The target is the RES domain-containing protein from a Gemmatimonadota bacterium.

Target sequence: MVSTPDQVLELWRVFPWDESAKTGARFSPSHIPPPTGRGRFDLPREISHVLYLAESPEHAVAEMIQPWRGRGLSAAHLRRATHPLALVRVTADISGTSVADLCDPEVLVNTGVAPDRSASRHRDVTQPLARRVWDRGFAGLRWWSSFWGDWHTCTLFTSRAAAGMSFGEPERLAITHAAVTGAAEWLGIELL

Starting antibody Fv, with VH and VL each numbered sequentially: VH: EVQLVQSGAEVKKPGESLKISCKGSGYNFIGSDIGWVRQMPGKGLEWMGIIDPRVSIARYSPSFQGQVTISADKSITTAYLQWSSLKASDTAMYYCARNFNNNGFWLMDLWGQGTLVTVSS VL: DIVMTQTPLSSPVTLGQPASISCRSSQSFDEDSEHDGLSWLQQRPGQPPRLLIYEVDVLDSGVPDRFSGSGAGTDFTLKISRVEAEDVGVYYCMQAGKEPDTFGGGTKVEIK

Structure prediction before any mutation:
């Protein structure tokens, strides 16, 4: 309904990186973290893992650094789970399946969610929505970023999308990285 | 100044109602959540629940579900913790804290000064 | 609920000497995720809690570098390399990996 059968998506993520991690292992670019129940669109892990992706490098970085708005960001903050952060391109060929674009009001209504609840960041709203999208056969969903109305998160259900995904060469993030400086400028974050 | 300022200490009797407040200032109030934490006299910290003030949707620890109400009024950048009928066991210090929750990342970085609630007959 | 167990309960320390605080969870809460919701809080006498460390080892802004965190899985450690008088208080670990968020029972650091 939302995406066409011949669509190839170019997406981005920021992740904690171990350069020696084997393909698919924790801290590799291709790692698919299991759902914790705390993510906006988490499904039960026996149904599918999910991967949260951004439509630009700056947005991917912005999702990770936005808590520093009104504060200073230093190189020490570019870490998660005791590892340095890296940026990676994710190419997802979803030809023959579709992603539900919930920013389109007609699509949102057709998935059975009232429009006045579509902007909620609360998991009591967003996780049932993700399950409805899954139950309707989609490989993922696209919706507003939790903190910006102009940016979009593309969330892929990896049990359906993984075969079409490939991961580029990661780039270690530094205060001087263009995606970091661009995201910080957008958010009004001082780089230290 | 970025801060959370809580309402003053309360002395109450069992069965009375109470609503205490937590006012955020100096930052974008609806850009983050407000959590509530109880500290009973001489004891550690207990997470009570959290509210997204943009949409006024709260979640509760199972231990506190049905025991308290968490609410917010974003027009005055204030969150509330409320009891309909206090018990002596509600005697404690109550803290509010700003909470960032983004895709599994948690940051509880700004704390209110606390509100002491004393419930005795 | 995930139980967080801290040891020791009390850590009397000579000024300028190191202190080490252990926190153990009843089960893993990282679950192969890309986040570790383990934080350390400091509560000085008569004051509210203050964030020291998040994501196991990241110092919050303004926290002195004599504080450090480490650990993985179910075992985590807070270290103070040289205890100063201002470090007196109770230290709590906190997990936010699985709701409800839970805290350790606290460790009192005091000068002997």
């Amino acid at each position: 309904m939302v995406s066409t059968p011949d669509q190839v998506l170019e997406l981005w993520r920021v992740f904690p990186w171990d350069e020696s991690a084997k393909t698919g292992a924790r801290f590799s670019p291709s790692h698919i973290p299991p759902p914790t129940g705390r993510g906006r669109f988490d499904l039960p892990r026996e149904i599918s893992h999910v991967l949260y992706l951004a439509e630009s490098p700056e947005h991917a970085v912005a999702e990770m650094i936005q808590p520093w708005r009104g504060r200073g960001l230093s190189a020490a903050h570019l870490r998660r789970a005791t590892h340095p952060l890296a940026l990676v391109r994710v190419t997802a060929d979803i030809s023959g399946t579709s992603v539900a674009d919930l920013c389109d009001p007609e699509v949102l209504v057709n998935t059975g969610v009232a429009p006045d609840r579509s902007a909620s960041r609360h998991r009591d709203v967003t996780q049932p929505l993700a399950r409805r999208v899954w139950d309707r056969g989609f490989a993922g969903l696209r919706w507003w970023s939790s903190f910006w109305g102009d940016w979009h998160t593309c969330t892929l259900f990896t049990s359906r999308a993984a075969a079409g995904m490939s991961f580029g060469e990661p780039e270690r993030l530094a205060i001087t990285h263009a995606a970091v400086t661009g995201a910080a400028e957008w958010l009004g974050i001082e780089l230290l | 100044e970025v801060q959370l300022v809580q309402s003053g200490a309360e002395v109450k009797k069992p069965g009375e109602s109470l609503k205490i407040s937590c006012k955020g200032s100096g930052y974008n109030f609806i850009g983050s959540d407000i959590g509530w934490v109880r500290q009973m006299p001489g004891k550690g910290l207990e997470w009570m629940g959290i509210i997204d003030p943009r949409v006024s949707i709260a979640r509760y620890s199972p231990s506190f579900q049905g025991q308290v109400t968490i609410s917010a009024d974003k027009s005055i950048t204030t969150a509330y913790l409320q009891w309909s009928s206090l018990k002596a066991s509600d005697t404690a210090m109550y803290y509010c804290a700003r909470n960032f929750n983004n895709n599994g990342f948690w940051l509880m970085d700004l704390w209110g000064q606390g509100t002491l609630v004393t419930v005795s007959s | 609920d995930i139980v967080m167990t801290q040891t020791p309960l009390s850590s009397p320390v000579t000024l300028g000497q190191p202190a080490s605080i252990s926190c153990r969870s009843s089960q893993s809460f990282d679950e192969d995720s890309e986040h570790d919701g383990l934080s350390w809080l400091q509560q000085r006498p008569g004051q509210p809690p203050r964030l020291l460390i998040y994501e196991v080892d990241v110092l919050d802004s303004g926290v002195p570098d004599r504080f450090s965190g480490s650990g993985a899985g179910t075992d985590f450690t807070l270290k103070i390399s040289r205890v100063e008088a201002e470090d007196v208080g109770v230290y709590y670990c906190m997990q936010a990996g699985k709701e409800p968020d839970t805290f350790g029972g606290g460790t009192k650091v005091e000068i002997k």

All structures and outcomes here are computed predictions, and none has been checked by experiment.

Problem: What do VH Asn103Leu in CDR-H3 and VL Ser61Gln in CDR-L2 do to the starting design?

Solution: They are predicted to be deleterious, so the starting design remains the template, the best design so far. VH Leu103 rests against target Tyr52 as asparagine did. VL Gln61 lies closer to target Arg71 and Gly72 and hydrogen-bonds to the latter's backbone. These contacts do not explain the decline.

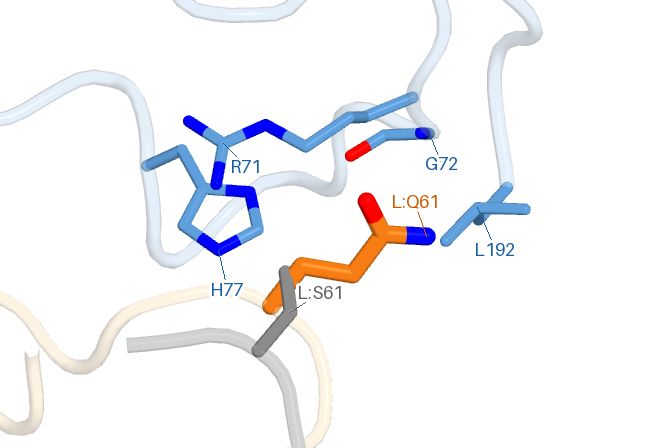
VL Ser61Gln near target Arg71, Gly72 and His77, with the old side chain gray, the new one orange and target residues blue. In every panel, a dashed line is a polar contact in that particular model; some don't hold up in repeat predictions, and the text doesn't count them.

Problem: How does the template respond to VL Tyr54Phe in the framework and VL Gly97Ser in CDR-L3?

Solution: The pair is predicted to be neutral and is not kept. VL Phe54 preserves the packing against target Trp68, suggesting that the ring matters more than the hydroxyl. VL Ser97 adds a backbone hydrogen bond to target Arg38, without net benefit.

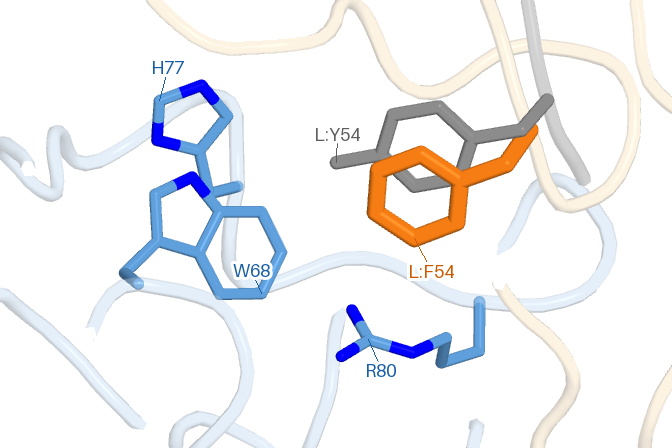
VL Tyr54Phe beside target Trp68, His77 and Arg80.

Problem: What follows from VL Glu31Pro and Asp32Glu, neighbours in CDR-L1?

Solution: The variant is predicted to bind worse and is dropped. VL Pro31 gains a backbone hydrogen bond to target Arg26, while VL Glu32 stays against target Pro34 but loses its backbone bond to target His31. Proline restricts the backbone and may shift the loop, though this trial cannot separate the substitutions.

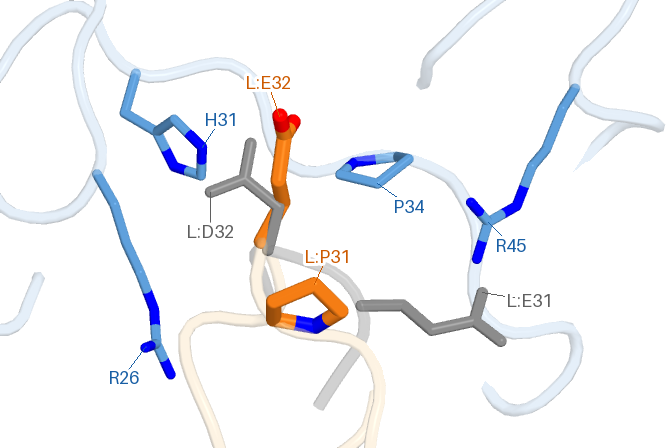
VL Glu31Pro and Asp32Glu with target Arg26, His31 and Pro34.

Problem: What is the effect of VH Ser32Phe in CDR-H1 with VL Asp36Leu in CDR-L1?

Solution: Together they are predicted to be beneficial, and both enter the template. Where serine only grazed target Arg121, VH Phe32 packs against target Pro67, joined by VH Leu107. VL Leu36 keeps aspartate's contact with target Ala81. Both substitutions put nonpolar side chains against nonpolar partners, so either could contribute.

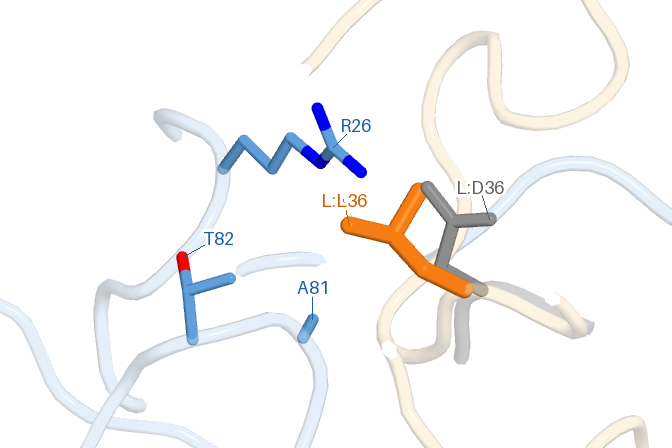
VL Asp36Leu near target Arg26, Ala81 and Thr82.

Problem: How do VH Ile30Pro in CDR-H1 and VH Ile57Met in CDR-H2 fare?

Solution: Predicted binding is about the same, and the template stands. VH Pro30 retains the backbone hydrogen bond to target Arg121. The longer VH Met57 reaches target Val125 as well as His122, while VH Asp109 stops packing against target Arg71.

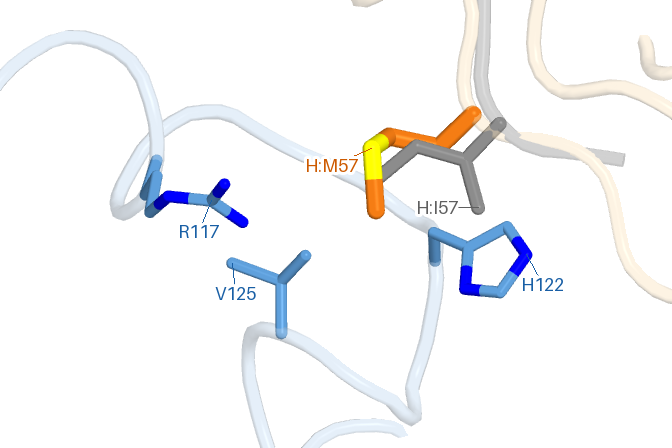
VH Ile57Met beside target Arg117, His122 and Val125.

Problem: What happens with VH Asn28Ser and Asn101Asp plus VL Asp32Ile and Glu55Arg?

Solution: This set is predicted to be strongly deleterious and is discarded. The variant cannot be placed reliably, so its contacts are unknown. In the template, VL Asp32 meets target His31 and Pro34, and VL Glu55 lies against target Arg80, where an arginine could be repelled. The replaced VH asparagines make only faint contact.

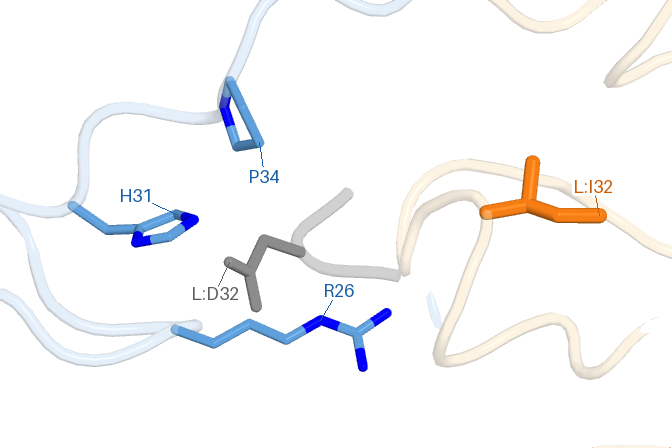
VL Asp32Ile, overlaid on the template's pose, near target Arg26, His31 and Pro34.

Problem: What about VH Asn28Trp, Ile30Asn and Phe105Gly with VL His35Leu?

Solution: The design is predicted to bind far worse and is set aside. No dependable binding pose emerges. Glycine removes the VH Phe105 ring that lay against target Arg80 and may loosen CDR-H3, but the other substitutions could also be responsible.

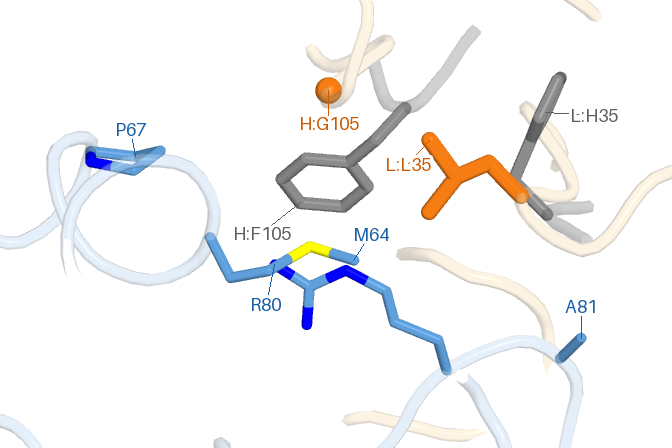
VL His35Leu and VH Phe105Gly with target Met64, Pro67, Arg80 and Ala81.

Problem: What comes of pairing VH Asn103Asp with VL Asp32Glu?

Solution: The effect is predicted to be neutral, leaving the template unchanged. VH Asp103 stays against target Tyr52 and adds a salt bridge to target Arg40 and a hydrogen bond to its backbone. VL Glu32 keeps the old contacts and pairs with target Arg45. The cost of stripping water from these charges may offset their attraction.

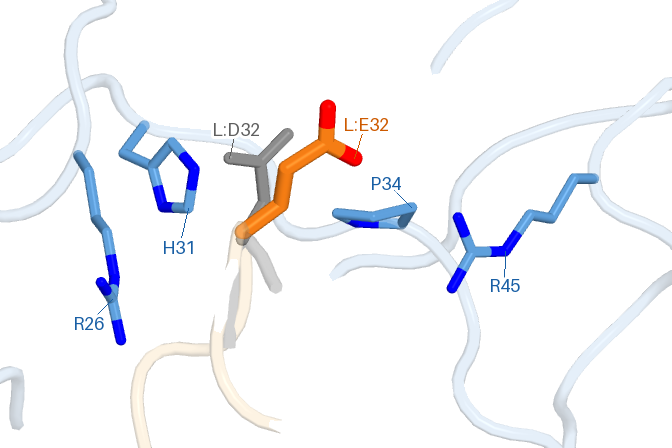
VL Asp32Glu near target His31, Pro34 and Arg45.

Problem: How do VH Phe32Trp and Asp52Trp combine with VL Asp57Glu and Lys98Glu?

Solution: They are predicted to be deleterious, and none is kept. In CDR-H2, VH Trp52 packs against target His122 but gives up aspartate's hydrogen bond to that backbone and its salt bridge with target Arg121. The other substituted positions keep their contacts, making the lost charge pair a plausible cause.

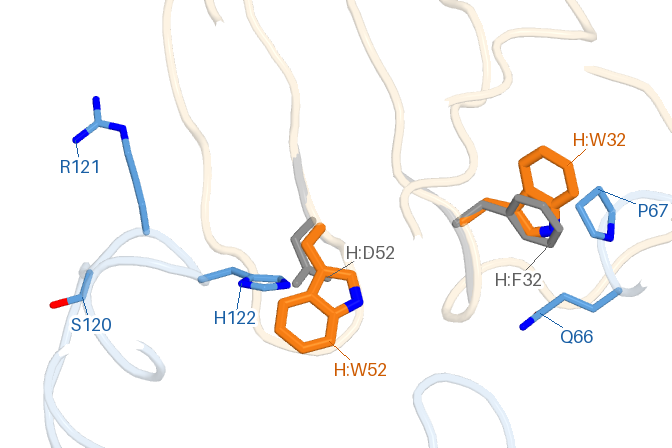
VH Asp52Trp and Phe32Trp with target Pro67, Arg121 and His122.

Problem: What results from VH Pro53Met in CDR-H2 and VH Asn102Ile in CDR-H3?

Solution: Much worse binding is predicted, so the template holds. VH Asn102 hydrogen-bonds to the side chain and backbone of target Glu63, whereas isoleucine has no polar side-chain group and leans on target Gln66 instead. VH Met53 finds no stable partner, and VH Asp52 loses its salt bridge with target Arg121. Either disturbance could matter.

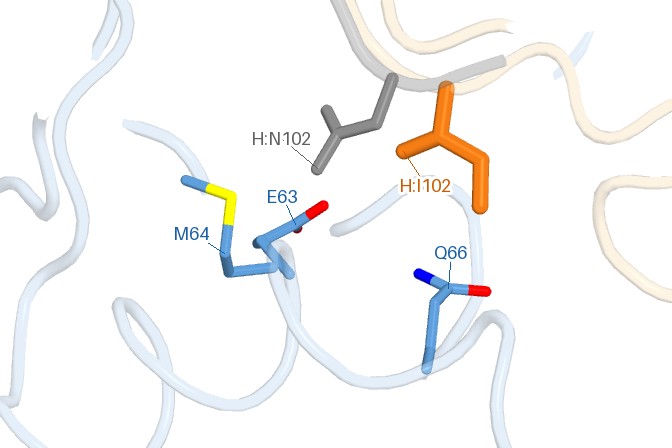
VH Asn102Ile beside target Glu63, Met64 and Gln66.

Problem: How does a design with VH Asp52Leu and Phe105Asp compare?

Solution: It is predicted to bind far worse and is dropped. VH Leu52 makes no lasting contact, and target Arg121 loses its salt bridges to both this position and VH Asp33. VH Asp105 trades ring packing for a salt bridge with target Arg80, which apparently does not compensate.

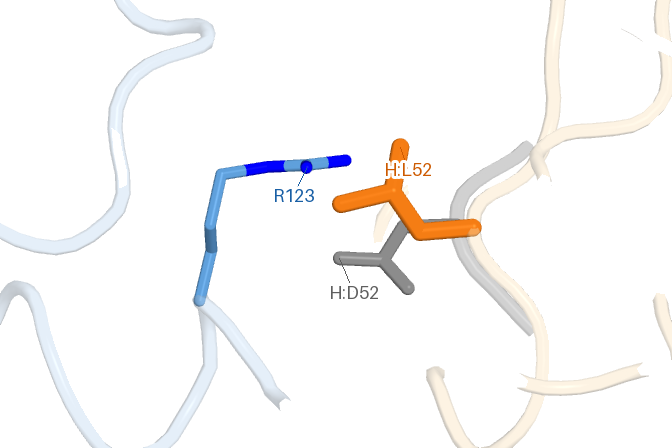
VH Asp52Leu near target Arg123, with the template overlaid on the variant's pose.

Problem: What do VH Val55Leu, Arg98Phe and Asn103Ile do alongside VL Ser61Ala?

Solution: The combination is predicted to be neutral and is not adopted. VH Phe98 removes a positive charge near target Arg71, VL Ala61 packs against that arginine, and VH Leu55 stays on target His122. VL Glu34 gains a salt bridge with target Arg80. However, VH Ile103 leaves target Tyr52, and VH Ile30 and Asp33 lose their bonds to target Arg121. Gains and losses may cancel.

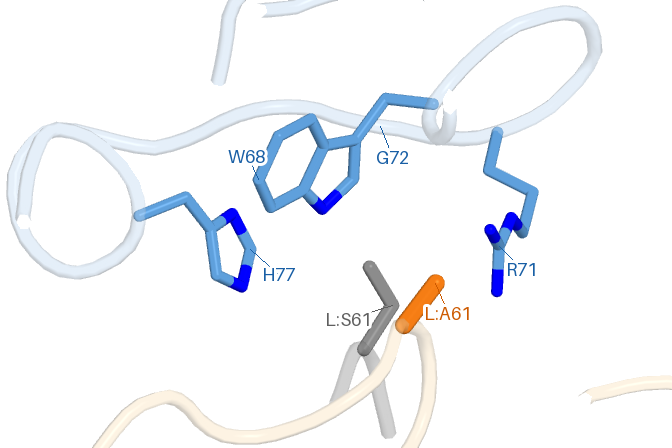
VL Ser61Ala near target Arg71, Gly72 and His77.

Problem: What is the outcome of VH Asn103Val with VL Val56Tyr in CDR-L2?

Solution: The pair is predicted to be strongly deleterious and is rejected. VH Val103 gives up target Tyr52 and only brushes target Glu63 and Met64, while VL Tyr56 remains against target Thr82. VH Ile103 also lost the tyrosine contact in a neutral trial, so that loss alone is an unconvincing explanation, and the bulk of VL Tyr56 may contribute.

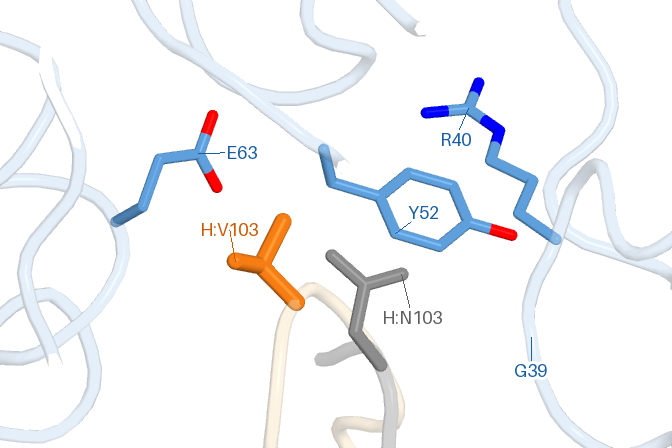
VH Asn103Val with target Arg40, Tyr52 and Glu63.

Problem: What happens when VH Asn101Ser joins VL Asp32Glu, Glu34Tyr and Gly97Glu?

Solution: This variant is predicted to bind far worse, and the template stays. VL Tyr34 adds contact with target Phe27 but forfeits glutamate's salt bridge with target Arg13. Its neighbour VL Ser33 loses a backbone bond to target Arg26. Contacts at the other substituted positions change little, suggesting that charge is worth more than extra packing here.

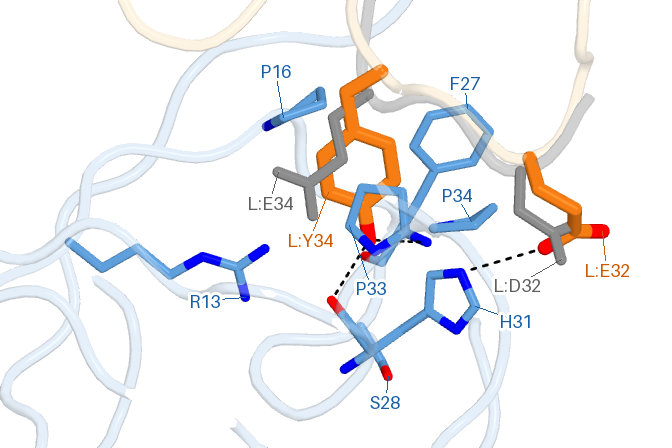
VL Glu34Tyr and Asp32Glu among target Arg13, Phe27, His31 and Pro34.

Problem: How do VL His35Tyr in CDR-L1 and VL Glu99Trp in CDR-L3 perform?

Solution: They are predicted to be deleterious and are not carried forward. VL Tyr35 gains packing against target Met64 and Arg80, but VL Trp99 loses the salt bridge with target Arg123 and finds no replacement. That loss may mask any benefit from the tyrosine.

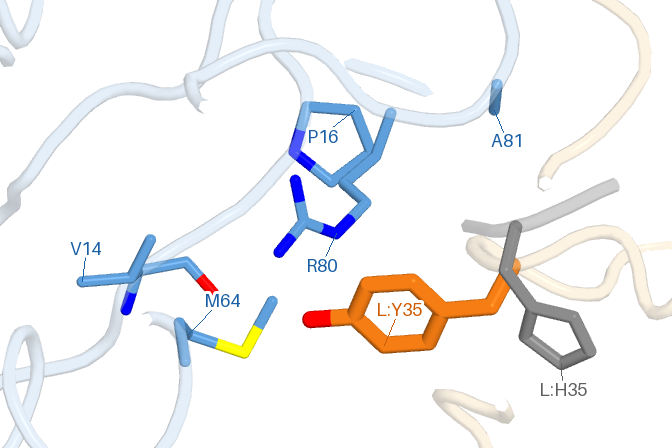
VL His35Tyr beside target Met64, Arg80 and Ala81.

Problem: What follows from VH Asn103Asp and Gly104Phe, adjacent in CDR-H3?

Solution: The design is predicted to bind better and becomes the template. VH Asp103 again pairs with target Arg40. Where glycine had no stable contact, VH Phe104 nestles against target Tyr52, Glu63 and Thr153. Since the aspartate appeared earlier in a neutral trial, the ring plausibly contributes by filling unused space, though it is never tested alone.

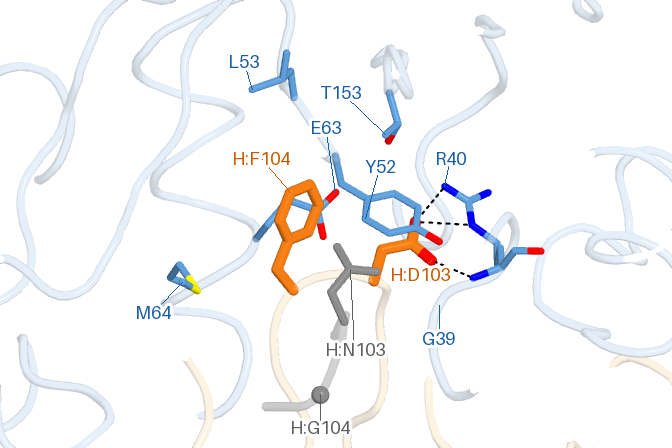
VH Asn103Asp and Gly104Phe with target Arg40, Tyr52, Glu63 and Thr153.

Problem: What is the effect of VL Asp32Glu, His35Phe, Val58Asn and Gly97Glu?

Solution: The set is predicted to be beneficial, and all four are kept. VL Phe35 packs against target Met64 and Arg80, where histidine had no lasting partner. VL Asn58 exchanges valine's contacts with target His77 and Arg79 for packing on Arg80. VL Glu32 remains at target His31 and Pro34, and VL Glu97 only skims target Arg38. The added aromatic packing is a plausible contributor, but no substitution is isolated.

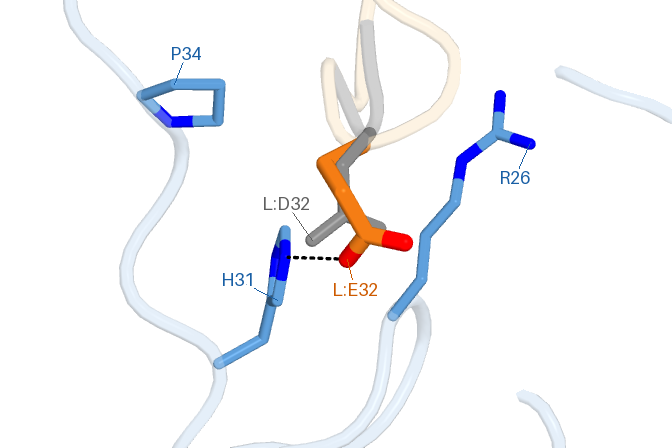
VL Asp32Glu near target Arg26, His31 and Pro34.

This design is the best overall and is predicted to bind far better than the start, with a confidently modelled interface. It carries VH Ser32Phe, Asn103Asp and Gly104Phe, plus VL Asp32Glu, His35Phe, Asp36Leu, Val58Asn and Gly97Glu.

Final sequence: VH: EVQLVQSGAEVKKPGESLKISCKGSGYNFIGFDIGWVRQMPGKGLEWMGIIDPRVSIARYSPSFQGQVTISADKSITTAYLQWSSLKASDTAMYYCARNFNNDFFWLMDLWGQGTLVTVSS VL: DIVMTQTPLSSPVTLGQPASISCRSSQSFDEESEFLGLSWLQQRPGQPPRLLIYEVDNLDSGVPDRFSGSGAGTDFTLKISRVEAEDVGVYYCMQAEKEPDTFGGGTKVEIK

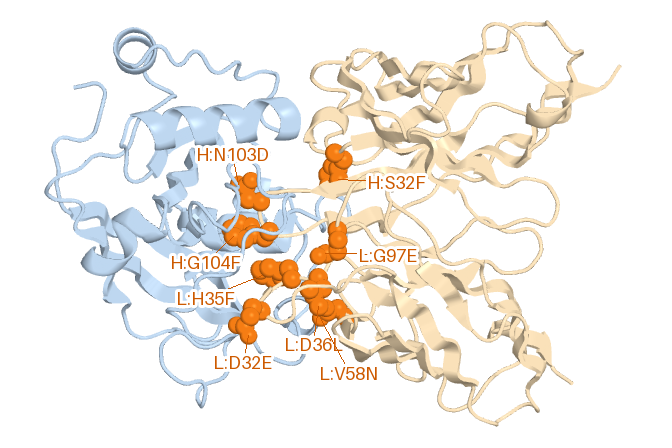
The final complex, with the target pale blue, the binder pale orange and side chains that differ from the start as orange spheres.

Against this arginine-rich surface, the predictions favor acidic side chains with specific partners: VH Asp33 and Asp52 for target Arg121, VH Asp103 for target Arg40, and VL Glu34 for target Arg13. They also favor keeping a polar side chain at VH 102 to hydrogen-bond with target Glu63.

Every improving trial includes a phenylalanine at a position that previously made little contact: VH 32 against target Pro67, VH 104 against target Tyr52, and VL 35 against target Met64 and Arg80. The predictions disfavor designs that swap the acids at VH 52 or VL 34, 55 or 99 for hydrophobic, aromatic or positive side chains, or that remove the ring at VH 105, although each such change comes with others. Extra salt bridges do not guarantee a gain, so the favored approach is to preserve existing charge pairs and add aromatic packing where there is room.